Reading a nanobody interface with a bacterial thioesterase

An arginine projecting from a helix marks this site on the target, a bacterial Thioesterase Superfamily protein. Acidic and aromatic side chains of the starting nanobody gather around it, with a hydrophobic patch and an exposed strand edge nearby.

Target sequence: MKPDLSCELEIDPAFHDLDMMEIVWHGHYVKYLELARAVILRKHDYDWPQMRESGYGWPVVEMKLKYVSPIHYKQRIIVRAEITEWENRLRFDYLLRDADTGRKVNQAHTIQVAVSLKTGEMEYVCPEVLWKKLGVWPG

Starting binder: QVQLQESGGGLVQPGGSLRLSCAASGDVSNALEIGWYRQSPGKQRELVATIISGGETVHVYSVKGRFTISRENAKNAWYLQMNSLKPEDTGVYYCHAELSPFTLSWGQGTQVTVSS

The predicted pose of the binder on its target:
């Protein structure tokens, strides 16, 4: 079977708490990315507790968000996320769309690298445990 | 450490409804995430619905419009109302809470079976 490296989520912004200030907008986007990442990793039993048990931290070392249009009050959002790189770094790509129109509102990626918890050193090749958990291998 | 206990699972016909409950042993009002996952036989564990910090609700697309998550902070509990149940909703349902980045809790699971 081919591994399932993606998720698609519908997010309904909090009805009782919405304020469309820019500060709130940035915080909401990052939370959505973090949840989508967790959903994929939990499918593969490699959320942070399993990462720690395997001897590795996985800090985010790069995050890029391209803001195409703002999210408005009561706007429902579809978040699609997918792991797209796993050999030297762990990369997730994200597409956020308006749930009603399908138009893109945001596009993003995050990059994590493995850091040995024993030595503190960054691994230039992702550890084999990641590949086993995801059901992939280097090309 | 917070312990979670599910209840409300069972056998139901397609089109029926069930309400799952999760009771937490301690205060979860400030949790980063509370919600529900499920796992069908031979399949991976998947998100069903969650409430994240700030109050947003999130559902996996396959349950859109059929399932509703809610919470009752005074009782340290949250609920999953499942309507229009389908055979593909069959699985073990786990409640889940993330109290902090290093404090994750899972319940032991409750079986939901949808079959005619």
């Amino acid at each position: 079977m081919k591994p399932d490296l993606s998720c698609e989520l519908e997010i309904d912004p909090a009805f009782h708490d919405l304020d469309m200030m820019e500060i709130v907008w940035h915080g909401h986007y990052v939370k959505y990315l973090e949840l989508a990442r967790a959903v994929i990793l939990r499918k593969h039993d490699y959320d942070w507790p399993q990462m720690r048990e395997s001897g590795y931290g996985w800090p985010v070392v790069e995050m890029k968000l391209k803001y195409v249009s703002p999210i408005h009050y009561k706007q429902r959002i579809i978040v699609r996320a997918e792991i797209t790189e796993w050999e030297n770094r762990l990369r997730f790509d994200y597409l956020l769309r308006d749930a009603d129109t399908g138009r893109k509102v945001n596009q993003a990626h995050t990059i994590q690298v493995a850091v040995s918890l024993k030595t503190g050193e960054m691994e230039y090749v992702c550890p084999e445990v990641l590949w086993k958990k995801l059901g992939v291998w280097p090309g | 450490q917070v312990q979670l206990q599910e209840s409300g699972g069972g056998l139901v016909q397609p089109g029926g409804s069930l309400r799952l409950s999760c009771a937490a042993s301690g205060d979860v009002s400030n949790a980063l995430e509370i919600g529900w996952y499920r796992q069908s036989p031979g399949k991976q564990r998947e998100l069903v619905a969650t409430i994240i910090s700030g109050g947003e609700t999130v559902h996996v697309y396959s349950v859109k419009g059929r399932f509703t998550i809610s919470r009752e902070n005074a009782k340290n509990a949250w609920y999953l109302q499942m309507n229009s149940l389908k055979p593909e909703d069959t699985g073990v349902y786990y409640c889940h809470a993330e109290l902090s980045p290093f404090t994750l809790s899972w319940g032991q699971g409750t079986q939901v079976t949808v079959s005619s």

All structures and binding changes here come from computation, not experiment. Residues are numbered sequentially along each chain, without an antibody numbering scheme.

The arginine is target R42, initially met by binder E33, Y37 and E98. The binder's CDR2 loop pairs its backbone with target E10 and D12, while CDR3 reaches target W48 and P49. Each round makes swaps in the current lead, the best binder so far, and is judged against it.

1. T57V and L104K alter the starting design. In CDR2, T57 shares a backbone hydrogen bond with target D12; in CDR3, L104 rests against target P49. Predicted affinity is lower. The complex cannot be modelled reliably, so the new contacts and the responsible swap are unknown. Neither is kept.

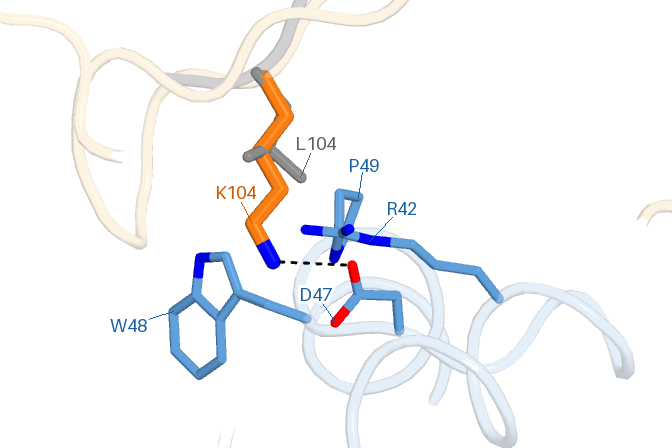
L104K beside target R42, D47, W48 and P49, with the old side chain gray, the new one orange and target residues blue. Throughout, dashed lines are the polar contacts of just the one model drawn; the text follows the consensus of the predictions, so the two can differ.

2. T57G and L104F replace the same partners of target D12 and P49. The result is a large predicted loss, with no dependable structure. Glycine may loosen the paired backbone, or phenylalanine may fit poorly. The starting design remains the current lead.

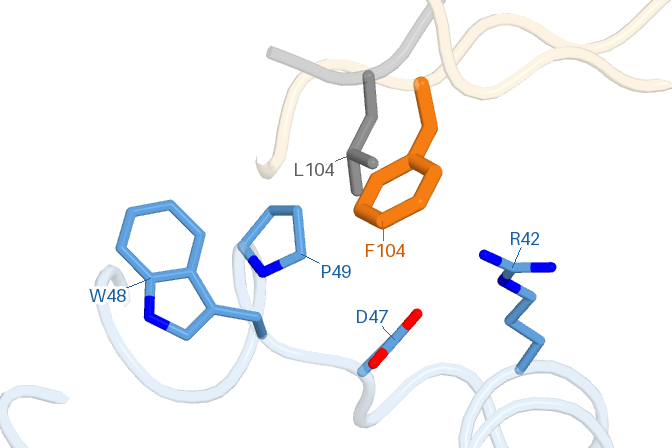
L104F with target R42, D47, W48 and P49.

3. E56D shortens an acid that touches target P13, A14 and Y32, hydrogen-bonds to H28 and forms a salt bridge with K31. F102Y adds a hydroxyl to the ring against target W48. The calculation favors the pair, and both swaps carry forward. D56 keeps the salt bridge and hydrogen-bonds to target Y32 and the A14 backbone, despite approaching the like-charged D17. Y102 stays against target W48, and binder I52 gains contact with target K31 and L35. The shorter acid may seat CDR2 better, though either swap could supply the gain.

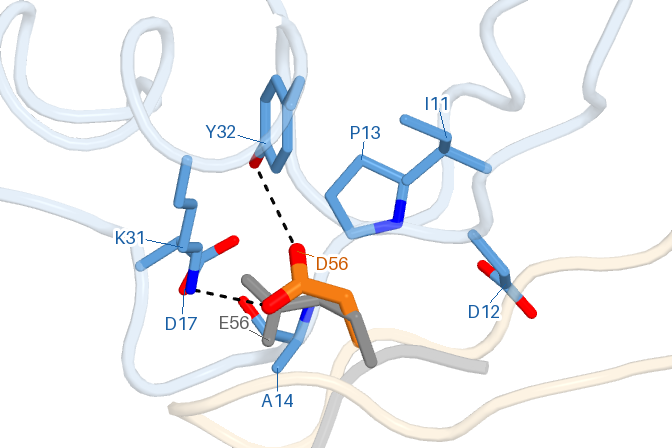
E56D among target P13, A14, D17, K31 and Y32.

4. Y102Q and L104I change the CDR3 residues lying against target W48 and P49. Predicted affinity falls, and both are dropped. Each new side chain keeps its partner, so contacts alone do not explain the result. Perhaps glutamine covers tryptophan less well than an aromatic ring does.

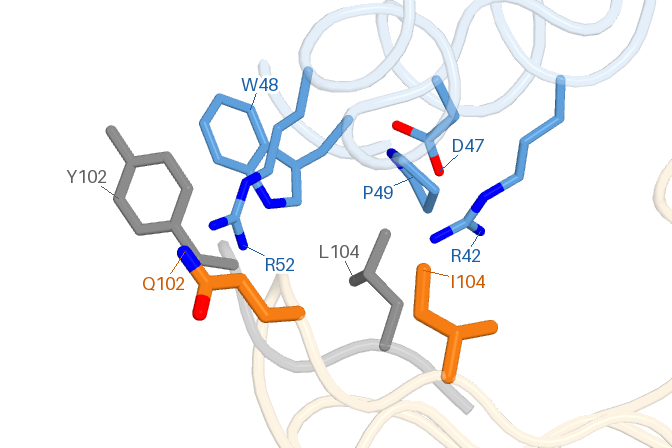
Y102Q and L104I near target W48, P49 and R52.

5. S53N and G55A enlarge CDR2, where S53 makes a backbone hydrogen bond with target K31 and G55 grazes target A14. The calculation strongly disfavors them. N53 touches target K31 without that bond, A55 only brushes target A14 and H16, and binder D56 loses its packing against A14. The turn may accommodate extra atoms poorly, and the current lead stands.

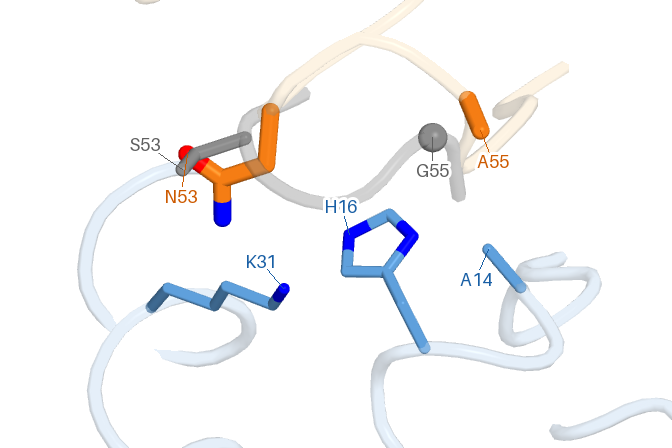
S53N and G55A beside target A14, H16 and K31.

6. D56A, Y102F and L104M come together. D56 has polar links to target A14, K31 and Y32, while Y102 and L104 meet target W48 and P49. A predicted loss follows, so none is retained. A56 touches only target P13, F102 keeps W48, and M104 spans W48 and P49. Losing the acid's salt bridge and hydrogen bonds is a plausible cause, though it is not isolated.

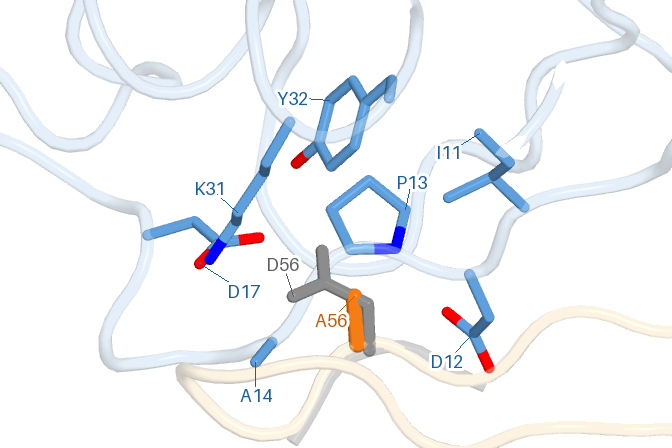
D56A among target P13, A14, D17, K31 and Y32.

7. This round combines G55E, T57S and E98D. G55 skims target A14, T57 pairs with target D12, and E98 forms a salt bridge with target R42 near the acidic E34. Predicted affinity is much lower, and the swaps are discarded. No trustworthy placement emerges, so crowding at position 55 or a shortened reach at 98 remains conjecture.

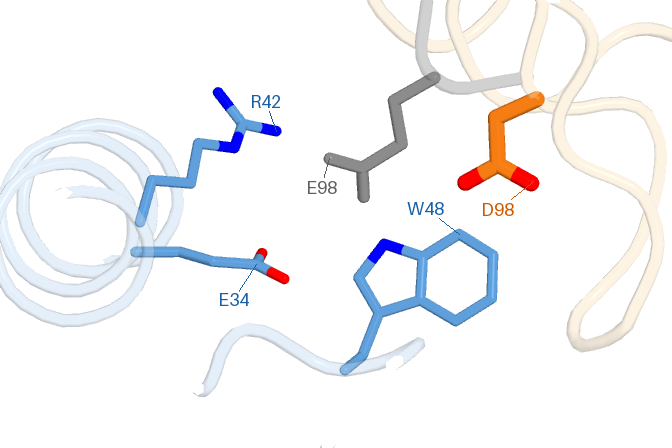
E98D with target E34, R42 and W48.

8. G54N, D56S and Y102T span both loops. G54 lightly touches target A14, H16 and K31; D56 bonds to target A14, K31 and Y32; Y102 leans on target W48. The predicted loss is large, leaving the current lead unchanged. N54 and S56 both hydrogen-bond to target D17, and T102 still meets W48. However, target K31 loses its salt bridge and its bond to binder S53, which suggests that the new bonds are a poor exchange.

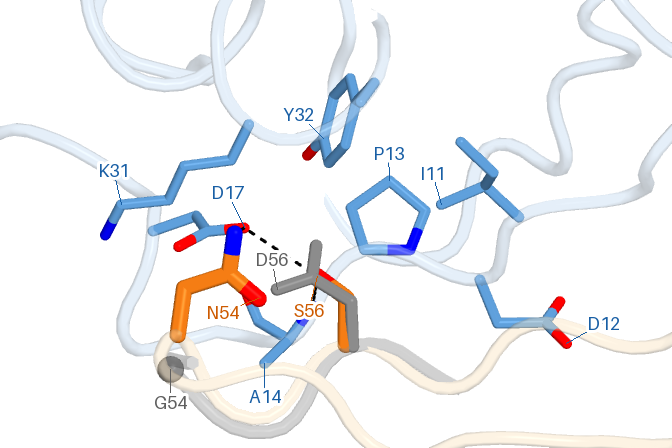
G54N and D56S near target P13, A14, D17 and K31.

9. G54S alone adds a small side chain where glycine brushes target A14, H16 and K31. It is strongly disfavored by the calculation and set aside. The binder cannot be placed with confidence, but here the loss belongs to one swap. The turn probably needs glycine's small size or the unusual backbone angles it permits.

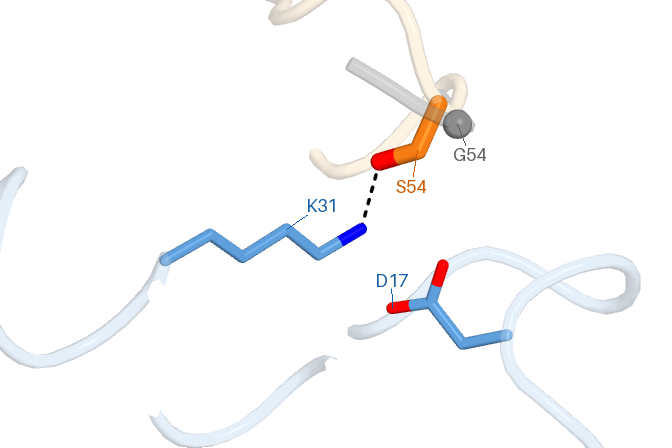
G54S beside target D17 and K31.

10. T50N, G54T and E98T replace a threonine against target L35, the same turn glycine and an acid paired with target R42. Predicted affinity drops sharply, and nothing carries forward. There is no reliable model to inspect, although round 9 suggests that losing G54 could be enough.

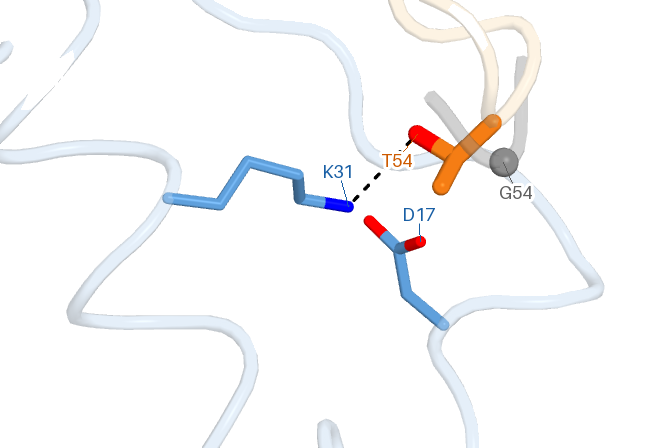
G54T beside target D17 and K31.

11. L104Y puts an aromatic ring where leucine meets target P49. The calculation disfavors it, so leucine stays. Y104 lies against target D47, W48 and P49 and hydrogen-bonds to D47, but binder H96 loses its hydrogen bond to target R42. The bulkier residue may gain local contacts at the cost of a more valuable one nearby.

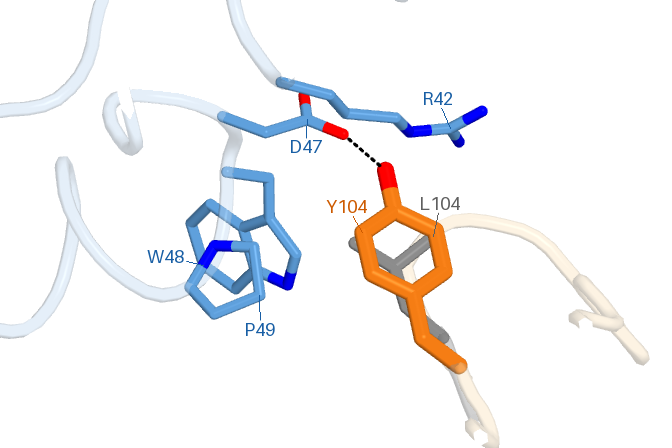
L104Y with target R42, D47, W48 and P49.

12. S53Q, H96Q and L104I are tried together. S53 bonds with target K31, H96 both touches and hydrogen-bonds to target R42, and L104 contacts target P49. They bring a large predicted loss and are dropped. The modelled arrangement is too uncertain to show which contact, if any, is responsible.

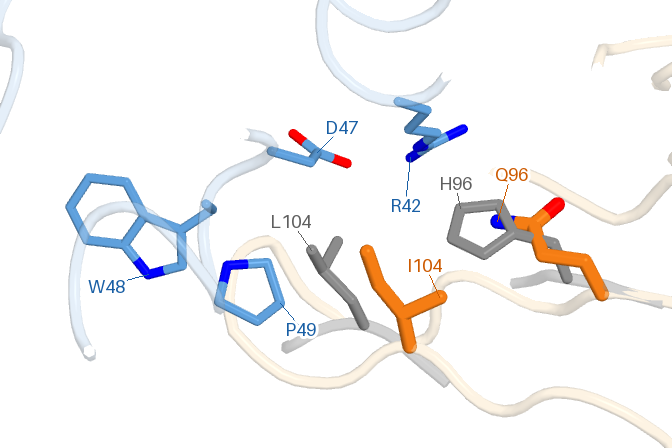
H96Q and L104I near target R42, D47, W48 and P49.

13. T57R changes a residue that meets target D12 backbone to backbone. Predicted affinity is higher, and this becomes the current lead. R57 preserves that bond while adding packing and a salt bridge with D12. Binder Y61 gains a backbone bond with target E8, and binder K64 reaches target I78 and A99, although binder Q44, T50 and I52 lose some packing. Complementary charge probably reinforces the strand pairing, something valine, glycine and serine cannot offer.

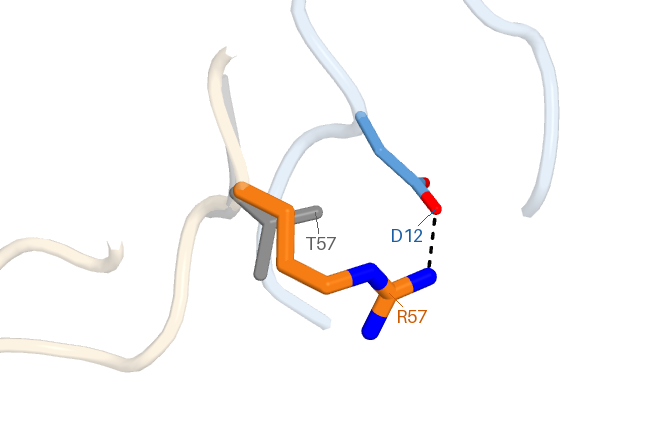
T57R beside target D12.

14. E98M, P101R and L104A remodel CDR3. E98 forms a salt bridge with target R42, P101 grazes target P49, and L104 now has no persistent target contact. The outcome is a predicted gain, and all three carry forward. M98 lies against target R42, while R101 forms a salt bridge with target E34 and rests on W48. A104 remains unengaged, and binder Q44 gains a hydrogen bond to the target K43 backbone. Removing an acid and adding a base near target E34 may improve the charge match, but no swap can be credited separately.

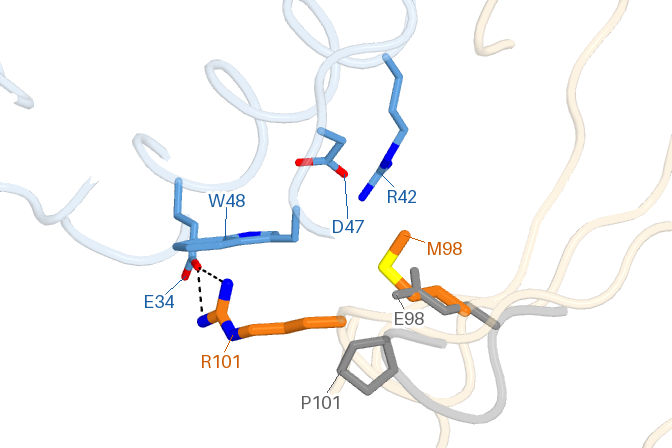
E98M and P101R among target E34, R42, D47 and W48.

15. G55L adds bulk where glycine skims target A14, and Y102G removes the ring against target W48 and R52. Predicted affinity is far lower, so neither is kept. L55 contacts target A14 and H16, but G102 scarcely reaches target W48 and P49, and binder M98 loses its contact with target R42. Lost aromatic packing, a strained turn or both could account for this.

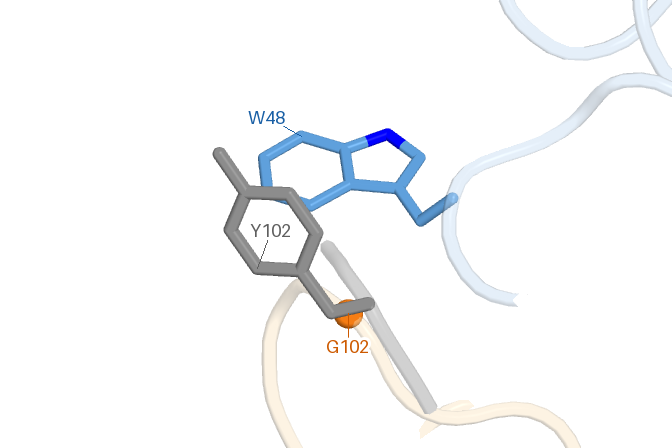
Y102G beside target W48, with the old binder laid onto the new pose.

The best design comes from round 14 and carries E56D, T57R, E98M, P101R, F102Y and L104A. The calculation strongly favors it over the start and models its interface with confidence.

Final binder: QVQLQESGGGLVQPGGSLRLSCAASGDVSNALEIGWYRQSPGKQRELVATIISGGDRVHVYSVKGRFTISRENAKNAWYLQMNSLKPEDTGVYYCHAMLSRYTASWGQGTQVTVSS

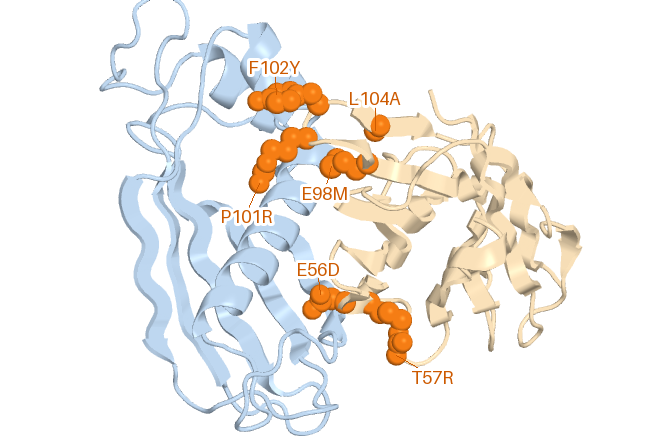
The final complex, with the target pale blue, the binder pale orange and side chains that differ from the start as orange spheres.

The predictions favor a binder that pairs with the target's strand edge: binder positions 57, 59 and 61 bond to the backbone of target D12, E10 and E8, with arginine at 57 adding a charge match. Binder L47, T50, I52 and V58 cover the hydrophobic target residues L9, I11, L35 and V39, though these contacts are mostly untested.

Combined swaps point to a short acid at binder 56 for target K31, a base at 101 for target E34 and an aromatic ring at 102 for target W48. Target R42 keeps polar partners in binder E33 and Y37, while position 98 can offer nonpolar packing instead.

The predictions argue against replacing binder G54 and, less directly, against enlarging S53 or G55. They also discourage extra bulk at 104, where added contacts come with lower predicted affinity.